Sequence variants of a minibinder against a DUF1491 family protein

Target, a DUF1491 family protein from Devosiaceae: MQQLRSDIWCAAFVRRHNDMGKFCVVSRRGDAIAGQIWIEVDHLDGTISLFTPAPGAMMDLPPEDRVFQKRFERADPITVKDRIAREIEFDQDLWVLSVDSRGDDLGLDMV

Starting minibinder, 89 residues: SNPISFDLTEEEKEQFKKKFGPFDEVLLKIDLVGLDKDSEEAVSVAGLANEELAEILANRGLSPSDTLTEEQIKEVQKDAIEYARKKRQ

Modelled complex:
């Protein structure tokens, strides 16, 4: 079983959230087929959470879909933005999605 | 040149439905095909409700269940961009 292409996954995520009334955008496009996907959540209280792909070593079985971990929880925005900027320098294929949400329930499969 | 296909395999459609629920693949193509990275147009189109995009398709005699050519998708995208600009004015 293979994962959906990154561009399709990202577009579906963004459209679903906007259709539910949440502001959601692609902040940075990555590789269309297999780019890794990071999601930043602005909680509208001065903090940002960051969701990144879960390492394979943290999972018992190969996942059917993309699985995320919460790399930062309600952290200072500068910290999160700096971490994203450093990853972009390392991995130019990175997608970044941005969501405004008071909560953390984004419909993601979590570790 | 040949258009790049966004057609999903049957397996991909099942994964899509499992993860995101019922969804018309043509709406995703409208979000994706030919739009510049991080463009205001791309953000504006992705921000339109499914019902708004369906109406834009209907104005051209199309529905979200139709298979569209890449040329048709680009034409609908132009309409969607114009709609989004007027909505914000």
């Amino acid at each position: 079983m293979q994962q959906l292409r990154s561009d399709i996954w990202c577009a579906a995520f963004v459209r679903r959230h906007n259709d539910m009334g949440k502001f959601c955008v692609v902040s940075r496009r990555g590789d269309a087929i297999a780019g890794q996907i990071w999601i930043e959540v602005d909680h509208l209280d001065g903090t940002i959470s960051l969701f990144t792909p879960a390492p394979g070593a943290m999972m018992d079985l190969p996942p059917e879909d993309r699985v995320f971990q919460k790399r930062f929880e309600r952290a200072d925005p500068i910290t999160v933005k700096d971490r994203i900027a450093r990853e972009i320098e390392f991995d130019q294929d990175l997608w970044v999605l941005s969501v405004d949400s008071r909560g953390d329930d984004l419909g993601l499969d979590m570790v | 040149s040949n258009p790049i296909s966004f057609d999903l395999t049957e397996e991909e459609k099942e994964q899509f439905k499992k993860k995101f629920g019922p969804f018309d693949e043509v709406l995703l193509k409208i979000d994706l095909v030919g739009l510049d990275k991080d463009s205001e147009e791309a953000v504006s189109v992705a921000g339109l409700a499914n019902e708004e995009l369906a109406e834009i398709l209907a104005n051209r005699g199309l529905s979200p269940s139709d298979t569209l050519t890449e040329e048709q998708i680009k034409e609908v995208q132009k309409d969607a961009i114009e709609y989004a600009r007027k909505k914000r004015q």

The site centered on a target helix presenting nonpolar Ile8, Trp9, Ala11, Ala12 and Phe13, followed by polar Arg15, Arg16, Asn18 and Asp19. It was flanked by the target's N-terminal segment and by loops bearing Arg29, Glu64, Asp65 and Asp109. All structures were computed rather than measured, and every statement about binding is a prediction drawn from a modeled interface.

Each round applied one or two replacements to the working design, the best variant up to that point, and was judged against it. Residues belong to the binder unless assigned to the target.

Round 1, F16L/F20W, gave a predicted gain. In helix 1, Phe16 had rested against target Ile8 and Ala12, whereas Leu16 lay against target Leu4 and Ile8. Trp20 kept the partners of Phe20, target Trp9, Ala12, Phe13 and Arg16, including a backbone hydrogen bond to the arginine. The larger indole may have covered this patch more fully while leucine fitted beside it, although neither replacement was tested alone. Both were carried forward.

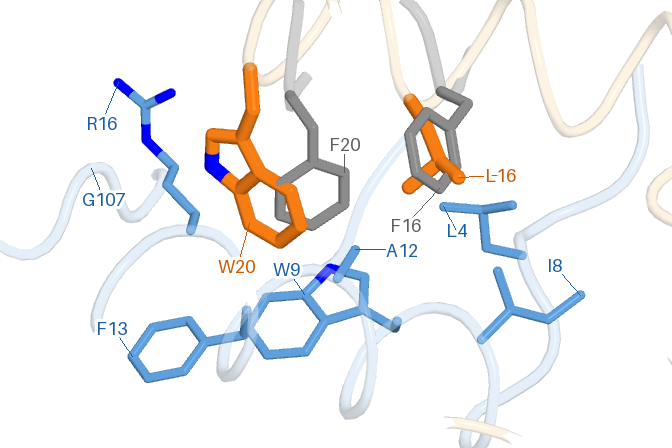
F16L/F20W with target Leu4, Ile8, Trp9, Ala12, Phe13 and Arg16, showing old side chains in gray, new ones in orange and target residues in blue. In every panel, a dashed line is a polar contact in that particular model; the text follows the consensus of the predictions, so the two can differ.

In round 2, A42K/N50V produced a predicted loss and was dropped. Asn50 in helix 4 had hydrogen-bonded to target Arg15 and Asp19, which valine only grazed. Ala42 in helix 3 had sat against target Arg28, while lysine merely brushed target Arg29. Either the missing amide or a positive charge placed near arginines could have been responsible.

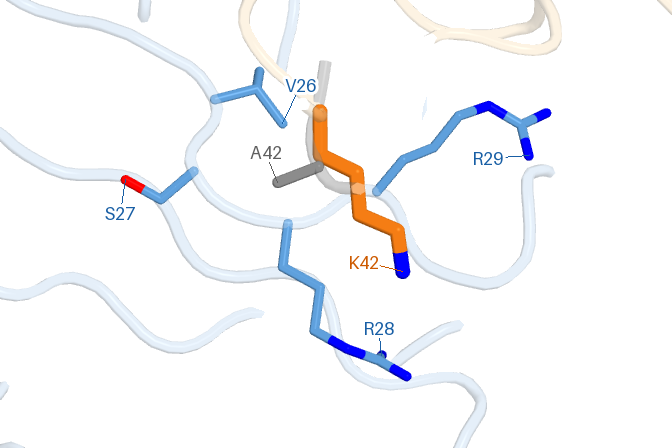
A42K beside target Val26, Ser27, Arg28 and Arg29.

A large predicted loss followed L16E in round 3. Leucine had covered target Leu4 and Ile8, but the glutamate variant could not be placed reliably on the target. Burying a carboxylate between these nonpolar side chains would probably cost hydration without supplying a compensating partner. Leu16 was retained.

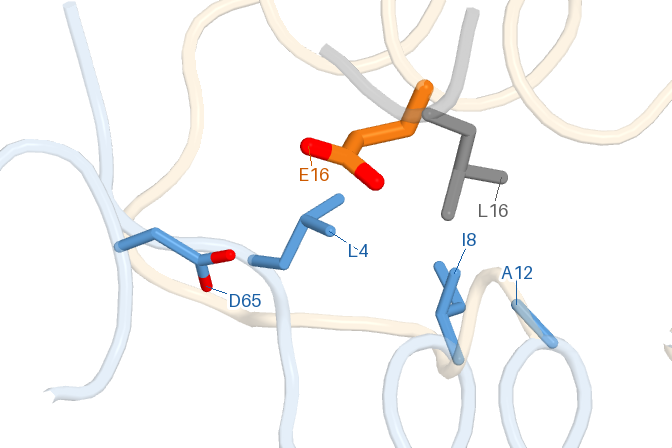
L16E overlaid on the earlier design's pose, with target Leu4, Ile8, Ala12 and Asp65.

Round 4 introduced A49S, for a predicted gain. This loop position made only glancing contact with target Arg15 and Asn18, extended by serine to target Asp19. Elsewhere, the Gly47 backbone gained a hydrogen bond to target Asn18, Ala46 met target Phe23, and Asp31 settled against target Arg15. The small polar side chain may therefore have acted indirectly, by adjusting the loop. Ser49 entered the working design.

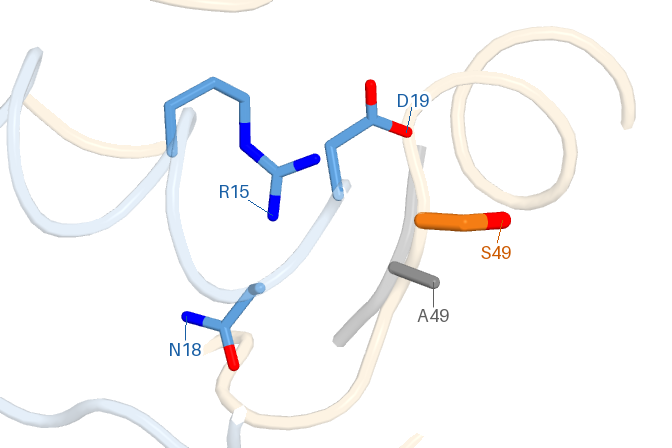
A49S beside target Arg15, Asn18 and Asp19.

E11L, in round 5, caused a large predicted loss and was not kept. Glu11 in helix 1 had only skimmed target Met1 and Gln2, and leucine made no persistent contact. Leu8 gained contact with target Ile8, while Asp31 lost contact with target Ala11. These small changes did not explain the size of the effect.

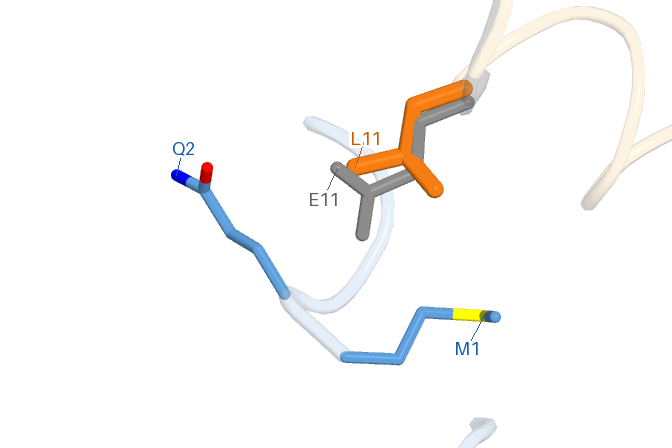
E11L beside target Met1 and Gln2.

Round 6 combined Q15E/K37I and returned a predicted loss. In helix 1, Glu15 still lay against target Leu4 but lacked the hydrogen bond from Gln15 to the backbone of target Gln2. The salt bridge from Lys18 to target Glu64 also disappeared. Loop position 37 had no stable partner before or after. An added negative charge near target Glu64 may have been unfavorable, but the replacements were not separated, and both were discarded.

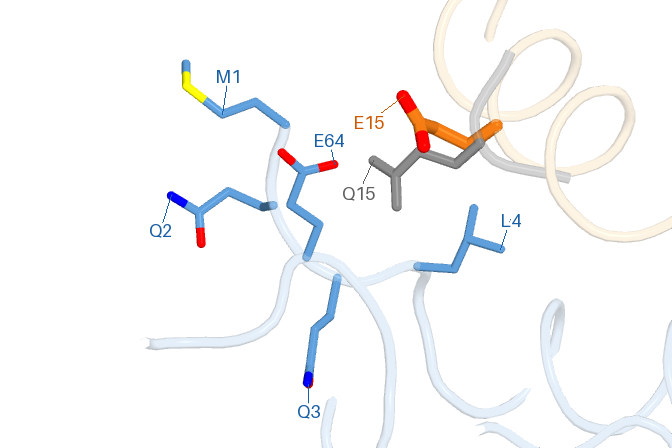
Q15E with target Met1, Gln2, Gln3, Leu4 and Glu64.

The result of A46E in round 7 was a predicted loss. This helix 3 position exchanged contact with target Phe23 for target Val25. Meanwhile, Asp31 lost its packing against target Ala11 and Arg15, and Asn50 lost its backbone hydrogen bond to target Asp19. A charged group probably suited this partly nonpolar surface poorly, and alanine stayed.

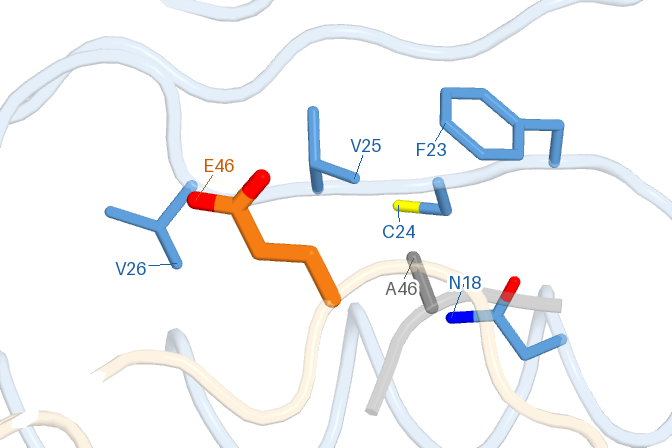
A46E with target Asn18, Phe23, Cys24, Val25 and Val26.

In round 8, G34Q led to a predicted loss and was set aside. Both residues only brushed target Arg29, but nearby Leu32 parted from target Ile8, and Leu35 from target Ala11 and Trp95. Glycine may have permitted a loop conformation less accessible to glutamine.

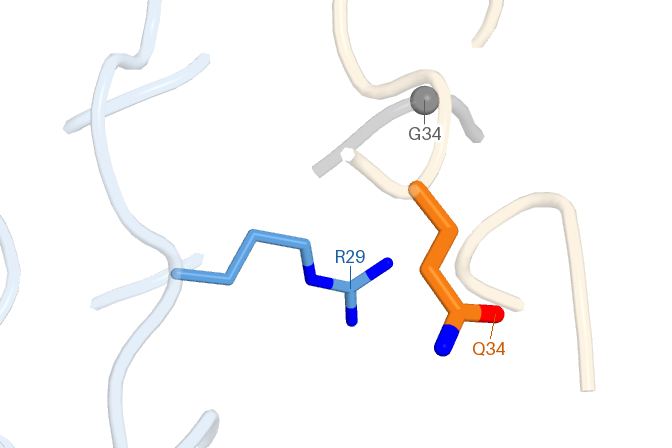
G34Q near target Arg29, with the old binder overlaid on the new pose.

K19A left predicted binding essentially unchanged in round 9. Lys19 in helix 1 had formed salt bridges with target Asp65 and Asp109 and a hydrogen bond to the backbone of target Gly107. Alanine kept none of these. The ion pairs may have contributed little after the cost of shedding water, or new contacts from Asn2 and Ile4 may have compensated. The working design kept lysine.

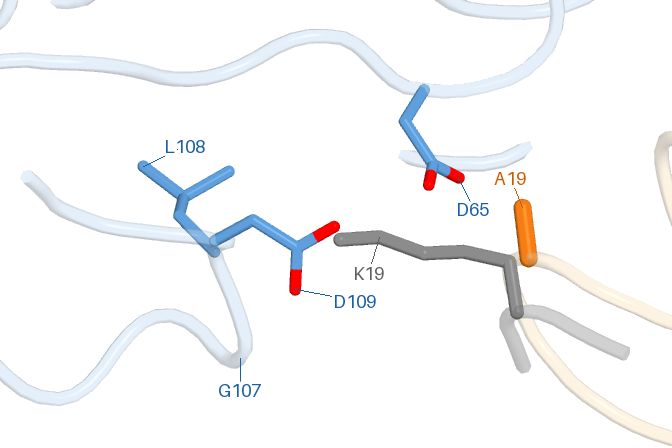
K19A with target Asp65, Gly107, Leu108 and Asp109.

Round 10, E11M/K37E, brought a large predicted loss, and neither replacement was adopted. Met11 gave up the faint contacts with target Met1 and Gln2, while position 37, previously unengaged, gained a backbone hydrogen bond to target Arg29. The contacts offered little explanation. The resemblance to round 5 suggested that a nonpolar residue at position 11 was unfavorable, although Glu37 could also have contributed.

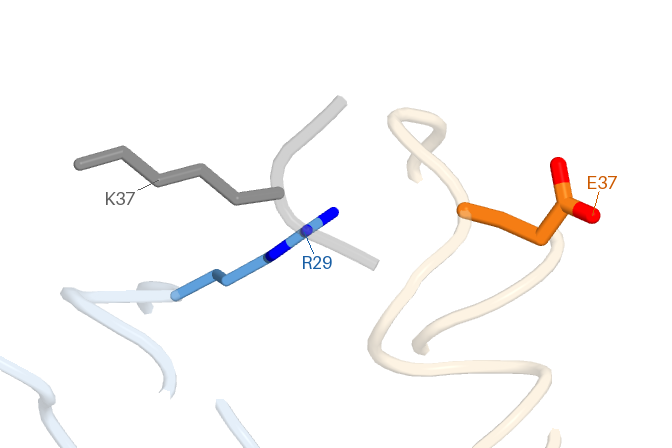
K37E near target Arg29, with the old binder overlaid on the new pose.

With Q15L/L48W in round 11, the predicted loss was again large. Leu15 preserved contact with target Leu4 but not the hydrogen bond to target Gln2. Loop residue 48 bonded to target Arg15 through its backbone in both designs, so the indole added no partner. Its bulk may have disturbed the surroundings, since Asp31 and Ala46 both lost packing contacts, but the individual effects remained unresolved. The pair was rejected.

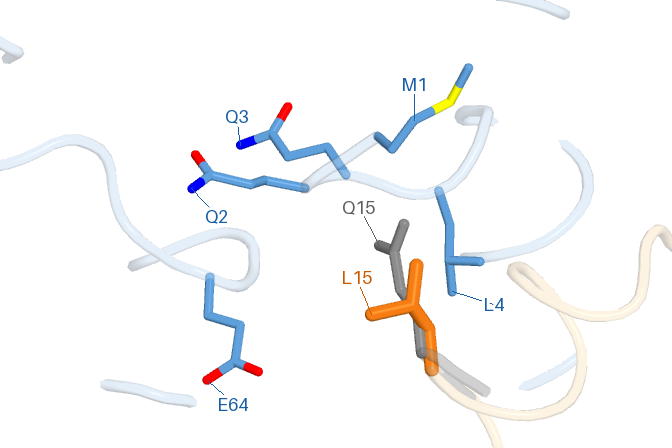
Q15L with target Met1, Gln2, Gln3, Leu4 and Glu64.

Round 12 tested D24M/A46L and yielded a predicted gain. Asp24 in helix 2 had lacked a lasting contact, whereas methionine reached target Ala12 and Arg15. Ala46 had touched target Phe23, while leucine lay against target Val14, Arg15 and Asn18 and made a backbone hydrogen bond to that arginine. The binder shifted, and Leu28 also met target Arg15. Nonpolar packing around the arginine's aliphatic stem plausibly helped, though the credit belonged to the pair. Both replacements were carried forward.

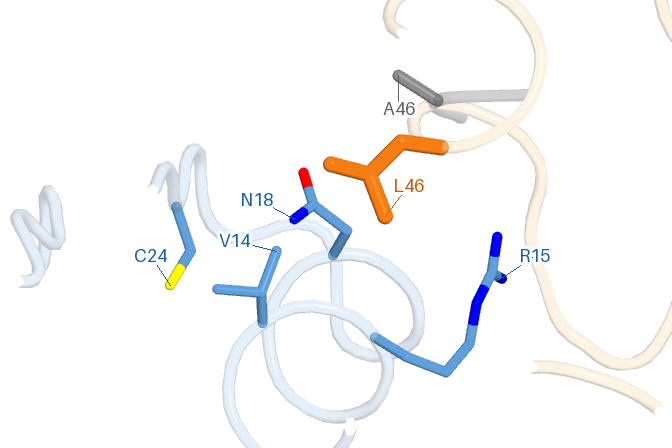
A46L with target Val14, Arg15, Asn18 and Cys24, with the old binder overlaid on the new pose.

In round 13, L8Y incurred a large predicted loss. Leu8, in the loop preceding helix 1, had rested on target Ile8, and no dependable binding arrangement emerged with tyrosine. The rigid ring and its hydroxyl may not have fitted the space occupied by leucine, which was retained.

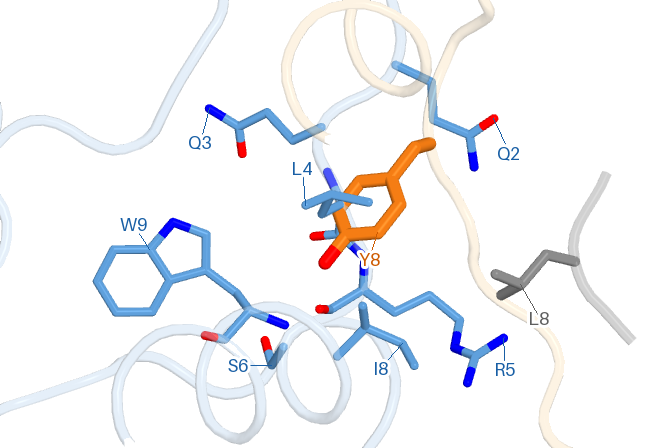
L8Y overlaid on the earlier design's pose, with target Leu4, Arg5, Ile8 and Trp9.

Q15M made no appreciable difference to predicted binding in round 14. In the shifted pose, Gln15 touched target Leu4 without its earlier hydrogen bond, so there was perhaps little to lose by removing the amide. Methionine spread across target Gln2, Gln3 and Leu4 without evident benefit, and glutamine stayed.

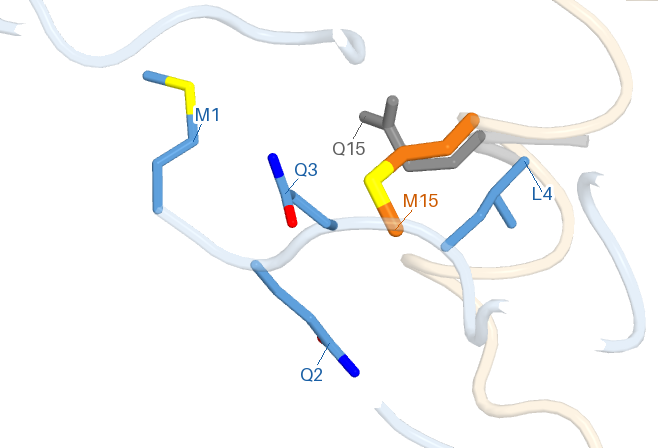
Q15M with target Met1, Gln2, Gln3 and Leu4.

Round 15, K19G/E51G, showed a large predicted loss and left the binder's placement uncertain. Lys19 had paired with target Asp65 and Asp109 and bonded through its backbone to target Arg16, while Glu51 had scarcely reached target Asp19. Because alanine had been tolerated at position 19 in an earlier design, lost salt bridges seemed an insufficient explanation. Flexible glycines may instead have destabilized helices 1 and 4. Neither was kept.

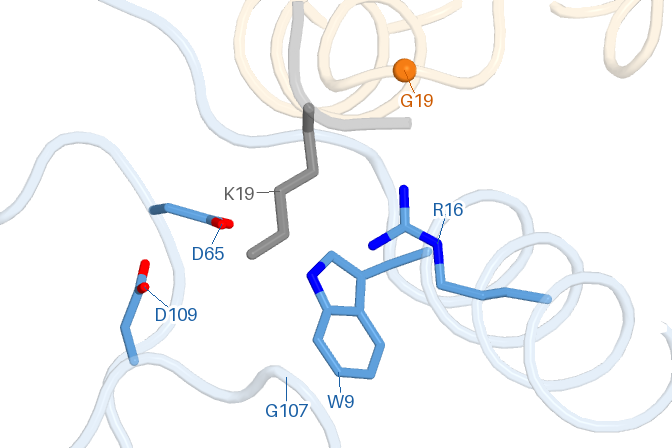
K19G overlaid on the earlier design's pose, with target Trp9, Arg16, Asp65, Gly107 and Asp109.

In round 16, E12R resulted in a large predicted loss. Glu12 in helix 1 had formed a salt bridge with target Arg5, and the variant had no trustworthy modeled pose. Reversing the charge probably turned attraction into repulsion, and glutamate was retained.

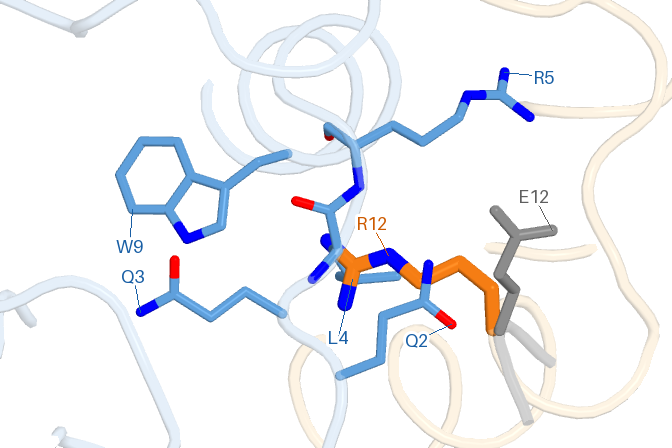
E12R overlaid on the earlier design's pose, with target Gln2, Gln3, Leu4, Arg5 and Trp9.

The best design overall was that of round 12, carrying F16L/F20W/D24M/A46L/A49S. It showed a large predicted gain over the start and a confidently modeled interface.

Final sequence: SNPISFDLTEEEKEQLKKKWGPFMEVLLKIDLVGLDKDSEEAVSVLGLSNEELAEILANRGLSPSDTLTEEQIKEVQKDAIEYARKKRQ

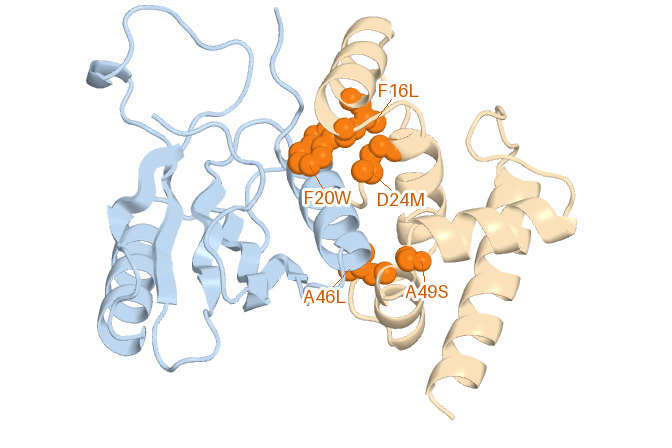
The whole final complex, with the target in pale blue, the binder in pale orange and side chains differing from the start as orange spheres.

Taken together, the predictions favored nonpolar coverage of the target helix: Leu8 and Leu16 against target Ile8, a large aromatic at position 20 over target Trp9, Ala12 and Phe13, and Met24, Leu28 and Leu46 around target Arg15. That arginine also received a salt bridge from Asp31 and hydrogen bonds from Asn50 and the backbone of residues 45, 46 and 48. At the margins, the favored design had an acidic residue at position 12 facing target Arg5, glutamate at 11, glycine at 34 and serine at 49. Methionine at 15 and alanine at 19 were tolerated.

The predictions disfavored carboxylates at positions 16 and 46, tyrosine at 8, a nonpolar residue at 11 and arginine at 12. On the weaker evidence of paired replacements, they also argued against glycines at helical positions 19 and 51, added bulk at 48 and removal of the Asn50 amide.